Mutational analysis of a nanobody directed at a DUF1259 domain-containing protein

The starting design is a 115-residue nanobody (VHH) that rests its three CDRs and part of its framework against a mostly helical surface of a DUF1259 domain-containing protein from Bacillaceae. All structures and binding effects here are computed rather than measured, and may be mistaken.

Target: MSTCQKLADMIGGVVVQATPVCVIMRLRDIDATILGRRTRSPLALPFMLSFEDNGLNLGESVVRQKEINPLMSALRKRGITVTAVHNHWLFDKPRLMYMHWENVTLDPVEFTRVSFEAAKEASLF

Starting design: QVQLQESGGGLVQPGGSLRLSCAASGSSLKFYSMGWYRQPPGKQREWVATIFRDGTALYADSVKGRFAISRDNAKNTVYLQMNDLKPEDTAVYYCNAAREHFYSWGQGTQVTVSS

Predicted starting complex, target first:
């Protein structure tokens, strides 16, 4: 069992890519439309983490507007830097926002654990 | 879908030991990474230990050297052996099963460490 698959299990997710960069993802269960069409796309509904061999850890998640501040606060109290909050789509229902975070000090197990804990605290899952 | 039931909690004195069990039904545990979490009084649920599908185990710093997670696939059960228990170990302990597209909890078992 690869290290990347172990990280994916920690969030109940899947491995999107194991090499050259470990990327794991869990889709959020939001009943969403874009341009009036239902979507289950990883482009629309991801909770996604990536881990570079050089120690760079990145996170991204779709969020509802009301989840922005709770998730940002939960990440920040765990020492994680939030870097961006924005929309992706012009016409969505409900309004989908996307939050990004970054870290270079935690190992992948800890980054995964604190990211998923923050998400659960903010009721993303 | 796997269903989880914890047992083995109780009242124990500081320095004592307990063994928690997490019995699974509806599916074989060998297909899941398994974990233990705990929720102390008035606090948020916190991670304790994980045993991955390949048998590799990880522990929170606060329990390393005192707790041991193990699995018995033949009995479809995961265990948490807790030694040298301290009052701060008092919590409801939850078993967790995880894999691709699945993440689920048991109902919890109370552990109280008190004189």
């Amino acid at each position: 069992m690869s290290t990347c698959q172990k990280l994916a299990d920690m969030i109940g997710g899947v491995v999107v890519q194991a090499t050259p960069v470990c990327v794991i993802m869990r889709l959020r269960d939001i009943d969403a439309t874009i341009l009036g069409r239902r979507t289950r796309s990883p482009l629309a509904l991801p909770f996604m983490l990536s881990f570079e061999d050089n120690g760079l850890n990145l996170g991204e998640s779709v969020v509802r507007q009301k989840e922005i501040n709770p998730l940002m606060s939960a990440l920040r109290k765990r020492g994680i830097t939030v870097t961006a909050v924005h929309n992706h789509w012009l016409f969505d229902k409900p309004r989908l926002m996307y939050m990004h975070w970054e870290n270079v000090t935690l190992d992948p197990v800890e980054f995964t654990r604190v990211s998923f804990e923050a998400a659960k605290e903010a009721s993303l899952f | 879908q796997v269903q989880l039931q914890e047992s083995g909690g109780g009242l124990v004195q500081p320095g004592g030991s307990l063994r928690l069990s997490c019995a699974a039904s509806g599916s074989s545990l060998k297909f899941y990474s398994m974990g233990w979490y705990r929720q102390p009084p008035g606090k948020q649920r916190e991670w304790v230990a994980t045993i991955f599908r390949d048998g590799t185990a990880l522990y929170a710093d606060s329990v390393k050297g005192r707790f041991a997670i193990s699995r018995d696939n033949a009995k479809n059960t995961v265990y948490l052996q807790m030694n040298d228990l301290k009052p701060e170990d008092t919590a409801v302990y939850y078993c967790n099963a995880a894999r691709e597209h699945f993440y689920s909890w048991g109902q919890g078992t109370q552990v109280t460490v008190s004189s």

Numbering is sequential along each chain and follows no antibody scheme. In CDR1, S33 hydrogen-bonds to target D9. In CDR2, R53 and D54 form salt bridges with target D9 and K6, respectively, while F52 lies against target K6 and M10. CDR3 covers the region around target G12 and V14, and framework residues Q44 and W47 meet target E121 and R113. Each variant mutates the working design, meaning the best binder so far, and is compared with it.

(1) S33→N alters the CDR1 serine that touches and hydrogen-bonds to target D9. With this mutation, the modelled complex seems far more loosely bound, and the serine stays. No reliable binding geometry emerges, so it is only an inference that the space beside D9 is too tight for asparagine.

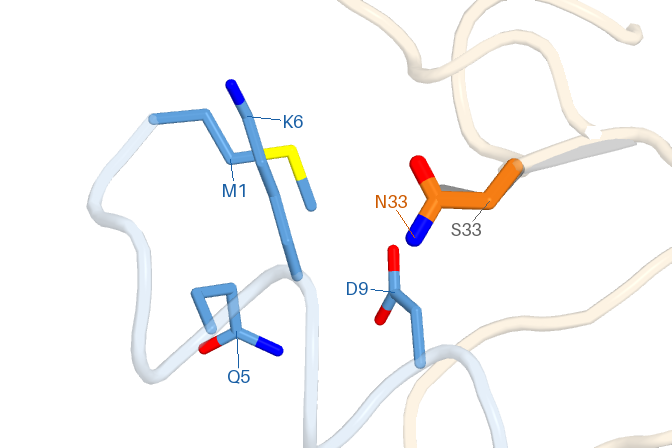
S33→N is overlaid on the earlier pose, with the old side chain gray, the new one orange, and target M1, Q5, K6 and D9 blue. These views use one predicted model apiece and draw its polar contacts as dashes; some don't hold up in repeat predictions, and the text doesn't count them.

(2) T56→D/Y103→M changes a CDR2 threonine hydrogen-bonded to target K6 and a CDR3 tyrosine that contacts target I11, G12 and F116 and hydrogen-bonds to K120. If both are applied, binding is predicted to go up, and this variant becomes the working design. D56 forms a salt bridge with target K6, while M103 keeps the hydrophobic contacts with I11 and F116 and gives up the others. Binder W47 gains a backbone hydrogen bond to target E117, although binder R45 and D61 approach like charges at target K120 and E110. The new charge pair may outweigh these costs, but neither mutation is tested alone.

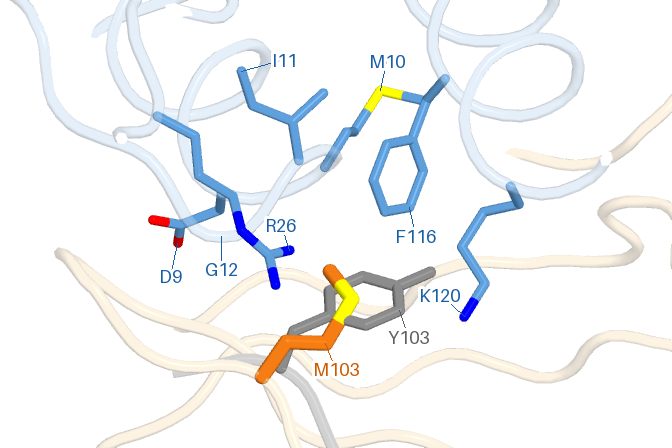
Y103→M is shown with target I11, G12, F116 and K120.

(3) F52→W/E100→V replaces the CDR2 ring lying on target K6 and M10, along with a CDR3 glutamate that hydrogen-bonds to target Q5, touches V14 and sits near the like-charged D9. Here the pair sharply lowers predicted binding and is discarded. The binder can no longer be placed with confidence. Any relief of charge repulsion is probably outweighed by the larger ring, the missing hydrogen bond, or both.

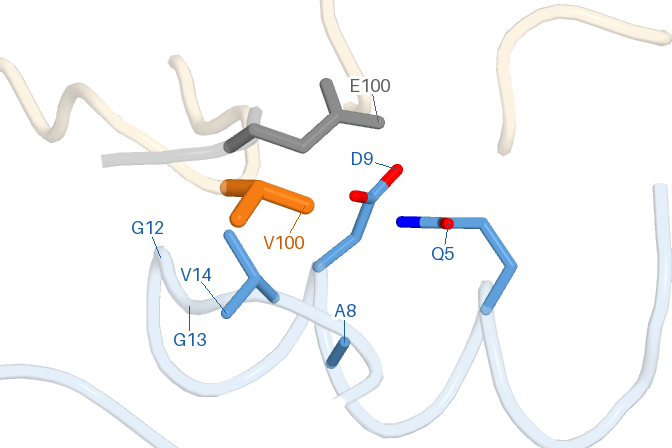
E100→V is overlaid on the earlier pose near target Q5, D9 and V14.

(4) R53→L removes the CDR2 arginine that pairs with target D9 and leans on M1. The variant is predicted to be strongly affinity-lowering and is not kept. Its contacts are uncertain, but leucine cannot form a salt bridge, which plausibly accounts for the loss.

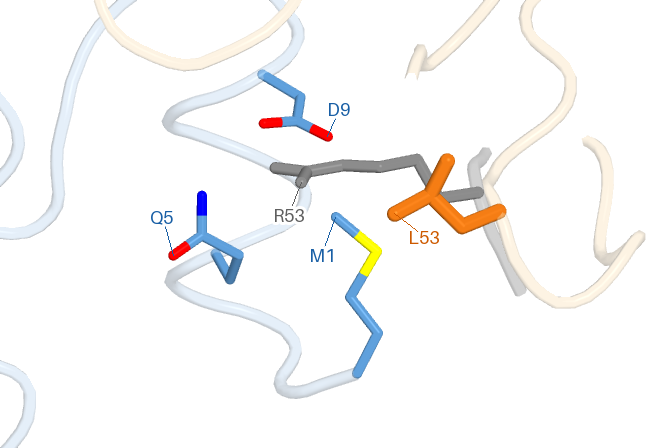
R53→L is overlaid on the earlier pose beside target M1, Q5 and D9.

(5) F52→Y adds a hydroxyl to the ring resting on target K6 and M10. The net prediction is much poorer binding, so phenylalanine remains. No dependable structure results. This site may lack room for the hydroxyl or a polar partner to satisfy it.

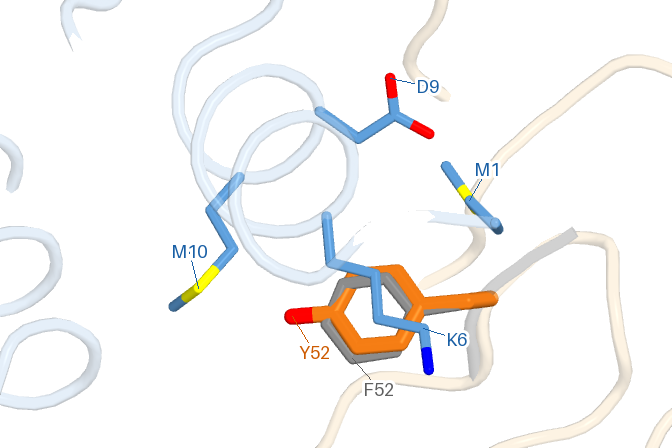
F52→Y is superposed on the earlier pose at target K6 and M10.

(6) F52→L/H101→Y changes the same ring and a CDR3 histidine that touches target V14 and shares a main-chain hydrogen bond with target G12. With these mutations, the computed complex appears much less tightly bound, and neither is retained. The binder's position is unresolved. Leucine may cover target K6 and M10 less well than a flat ring, but the tyrosine could also contribute.

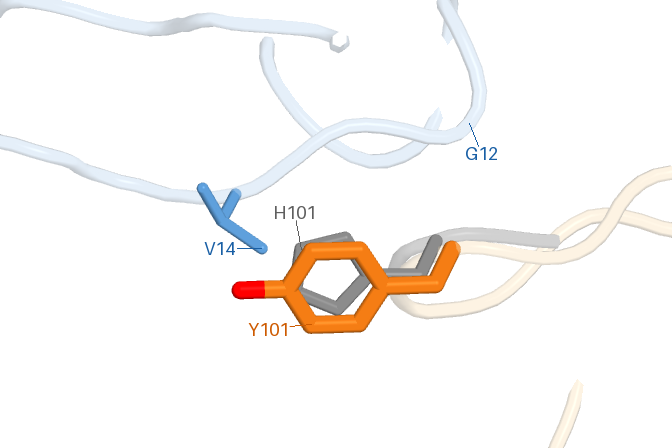
H101→Y is overlaid on the earlier pose next to target G12 and V14.

(7) L58→W enlarges a CDR2 residue that contacts target V109. If this mutation is made, binding is expected to rise, and it joins D56 and M103 in the working design. The tryptophan still touches target V109 and also reaches T3, K6, L7 and M10. Its broad ring probably covers nonpolar helical surface beyond the reach of leucine. In addition, binder W47 now meets target V109, and binder D54 hydrogen-bonds to the backbone of target M1.

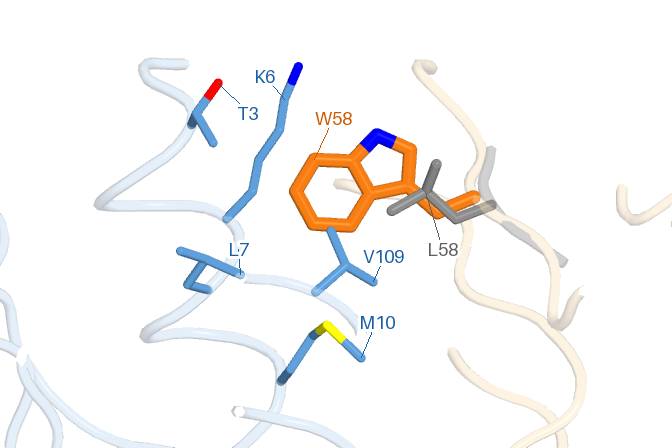
L58→W is shown among target T3, K6, L7, M10 and V109.

(8) D54→T/A98→S replaces the CDR2 aspartate that pairs with target K6 and hydrogen-bonds to M1, plus a CDR3 alanine that only grazes target D9 and G12. Here the mutations greatly reduce modelled binding and are dropped. No clear docking arrangement is found. Loss of the charge facing K6 is a reasonable explanation, though the serine's share is unknown.

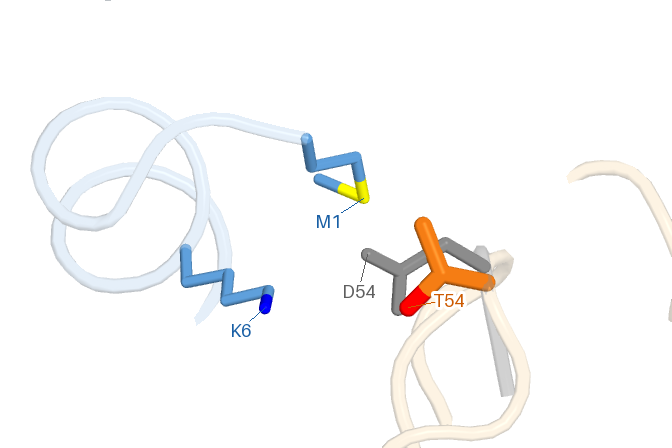
D54→T is superposed on the earlier pose beside target M1 and K6.

(9) F52→W, now on its own, enlarges the ring against target K6 and M10. The variant is computed to be strongly affinity-lowering and is set aside. Tryptophan touches the same residues, but binder W47 loses its contact with target M10 and its backbone hydrogen bond to E117. Binder Q44 trades contact with target E121 for a hydrogen bond to R78. The extra bulk seems to shift the binder and unsettle the framework contacts.

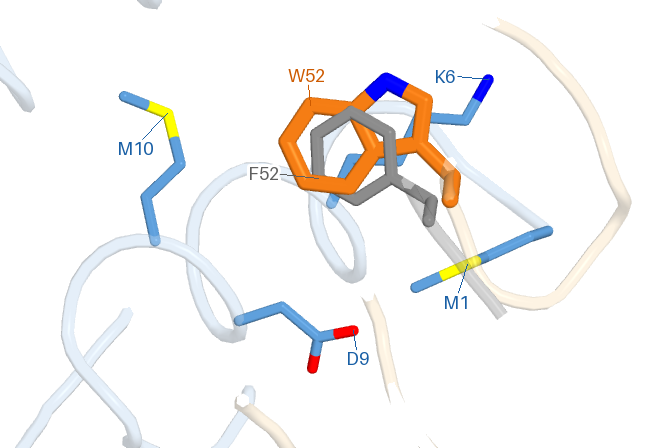
F52→W is shown with target M1, K6, D9 and M10.

(10) R99→I/M103→E alters CDR3, where the arginine brushes target D9, G12 and G13 and the methionine lies on target I11 and F116. The overall result is much poorer predicted binding, and the working design stands. The new interface cannot be defined. A carboxylate is probably ill suited to the hydrophobic I11 and F116, although removing the arginine may matter too.

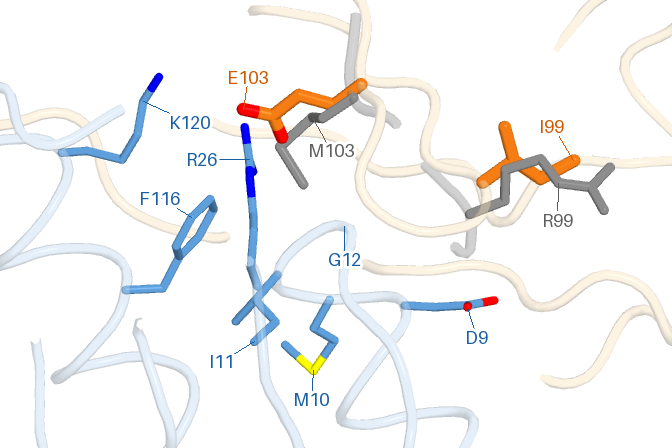
R99→I/M103→E is overlaid on the earlier pose near target D9, I11, G12 and F116.

(11) R53→Y puts an aromatic ring in place of the arginine that contacts target M1 and pairs with D9. With this change, the predicted complex looks far more loosely bound, so arginine is kept. Tyrosine still touches M1, but the salt bridge is gone, and binder E100 loses both its hydrogen bond to target Q5 and its proximity to D9. Together with the leucine result, this suggests that packing cannot replace the positive charge.

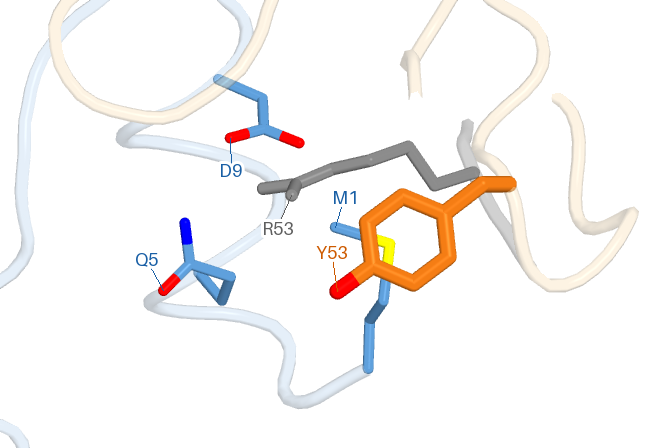
R53→Y is shown with target M1, Q5 and D9.

(12) S33→R/A98→H enlarges the serine hydrogen-bonded to target D9 and the alanine lightly touching target D9 and G12. If both are introduced, binding is predicted to fall steeply, and they are not adopted. The model gives no trustworthy placement. Arginine could in principle pair with D9, but crowding at either position may prevent a close approach.

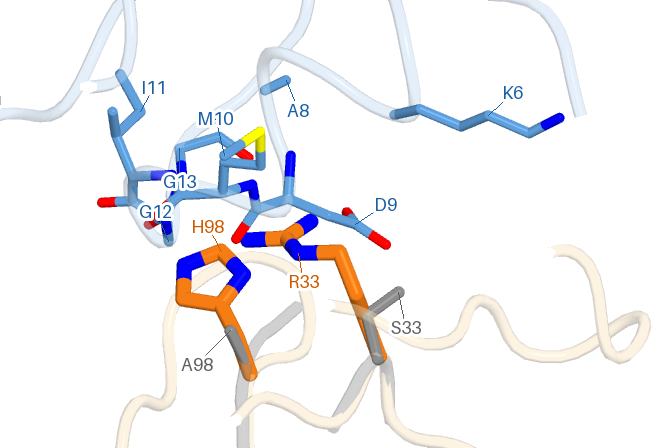
S33→R/A98→H is superposed on the earlier pose around target D9 and G12.

(13) S33→L/F52→L substitutes leucine for both the serine facing target D9 and the ring on target K6 and M10. Here computed binding drops sharply, and the variant is discarded. Its geometry is uncertain. Leucine cannot supply the serine's hydrogen bond and may fit poorly at either site, but these effects cannot be separated.

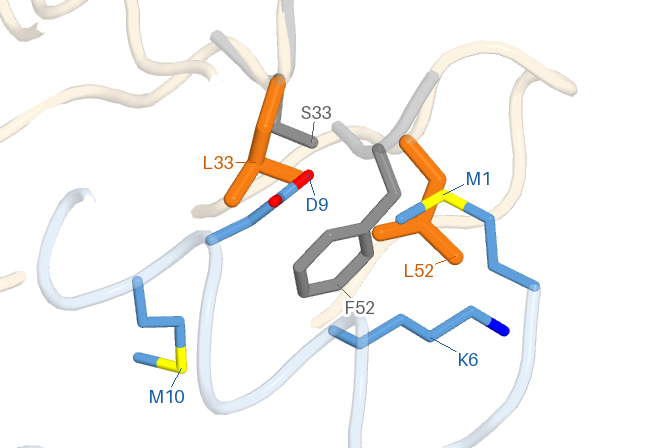
S33→L/F52→L is overlaid on the earlier pose at target K6, D9 and M10.

(14) D56→Q/H101→N changes an aspartate salt-bridged to target K6 and the histidine that meets target G12 and V14. The variant is predicted to be roughly affinity-preserving, and the working design is unchanged. Q56 still touches K6, with a hydrogen bond replacing the salt bridge. N101 loses the V14 contact but keeps the main-chain bond to G12. Both positions appear to have some latitude when these polar links survive.

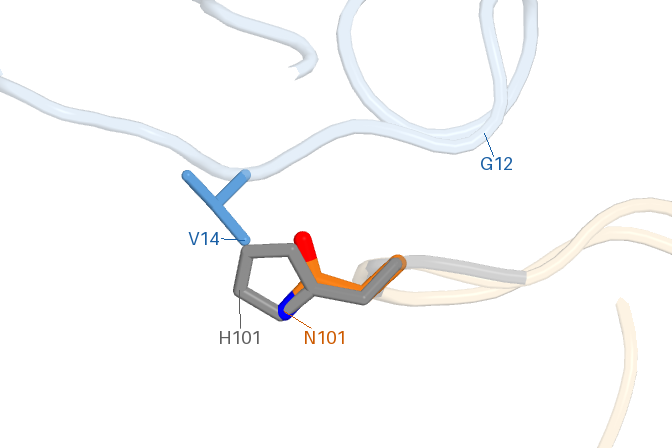
H101→N is shown with target G12 and V14.

(15) F52→L/W58→F shrinks the CDR2 aromatics that share target K6 and M10, with W58 also covering target T3, L7 and V109. The bottom line is far poorer predicted binding, so both stay as they were. No convincing arrangement is obtained. Smaller side chains presumably leave the helix less well covered, though neither mutation can be singled out.

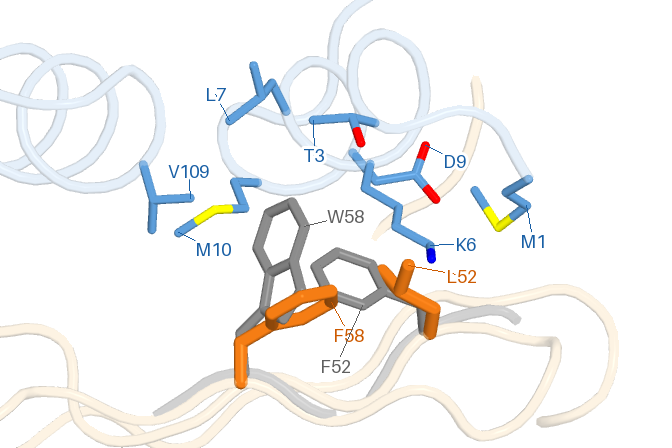
F52→L/W58→F is overlaid on the earlier pose near target K6, L7, M10 and V109.

(16) F52→V/D56→N replaces the ring on target K6 and M10 and neutralizes an aspartate paired with K6. With these mutations, the modelled complex seems much more loosely bound, and they are not carried forward. Its contacts cannot be assigned. Since a neutral amide at position 56 is tolerated in variant 14, loss of the ring is the likelier cause, though this remains untested alone.

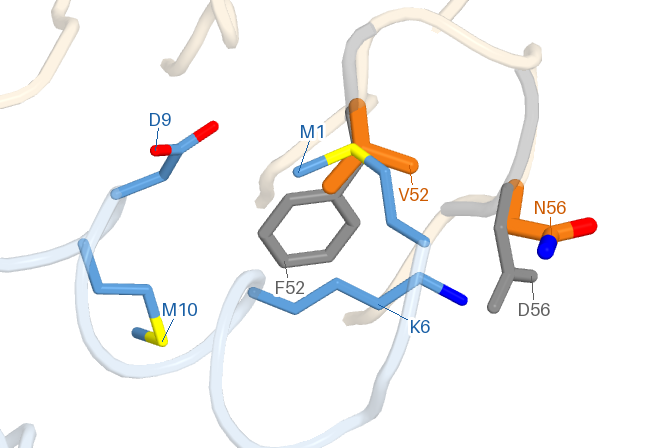
F52→V/D56→N is superposed on the earlier pose beside target K6 and M10.

The best design overall is variant 7, which carries T56→D/L58→W/Y103→M. It has a confidently modelled interface and is predicted to bind far better than the starting design.

Final design: QVQLQESGGGLVQPGGSLRLSCAASGSSLKFYSMGWYRQPPGKQREWVATIFRDGDAWYADSVKGRFAISRDNAKNTVYLQMNDLKPEDTAVYYCNAAREHFMSWGQGTQVTVSS

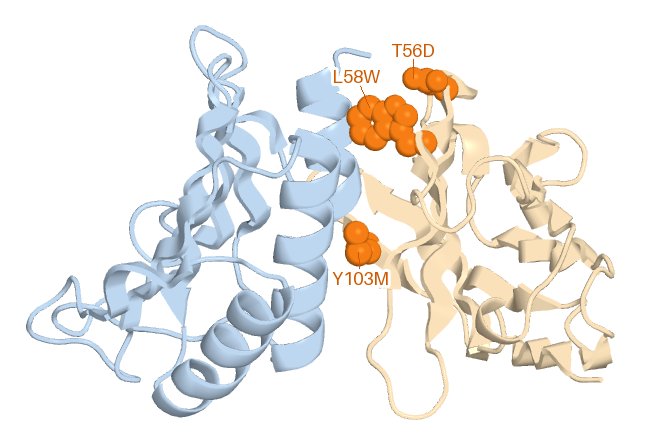
The final complex is shown with the target pale blue, the binder pale orange, and the side chains that differ from the start as orange spheres.

The predictions favor a binder that matches the charges on the target's first helix and covers the nonpolar surface beside them. Target D9 is best met by a small hydrogen-bonding serine at binder position 33 and a positive arginine at 53. Target K6 is met by aspartates at binder positions 54 and 56, although glutamine appears acceptable at 56. The favored packing comes from phenylalanine at 52 over target K6 and M10, tryptophan at 58 reaching from that helix to target V109, and a hydrophobic side chain such as methionine at 103 against target I11 and F116. Binder position 101 seems to act mainly through its backbone. The predictions argue against enlarging binder S33, neutralizing R53, or replacing F52 even with another aromatic. On the weaker evidence of paired mutations, they also discourage removing the charge at 54, enlarging A98, or placing an acid at 103.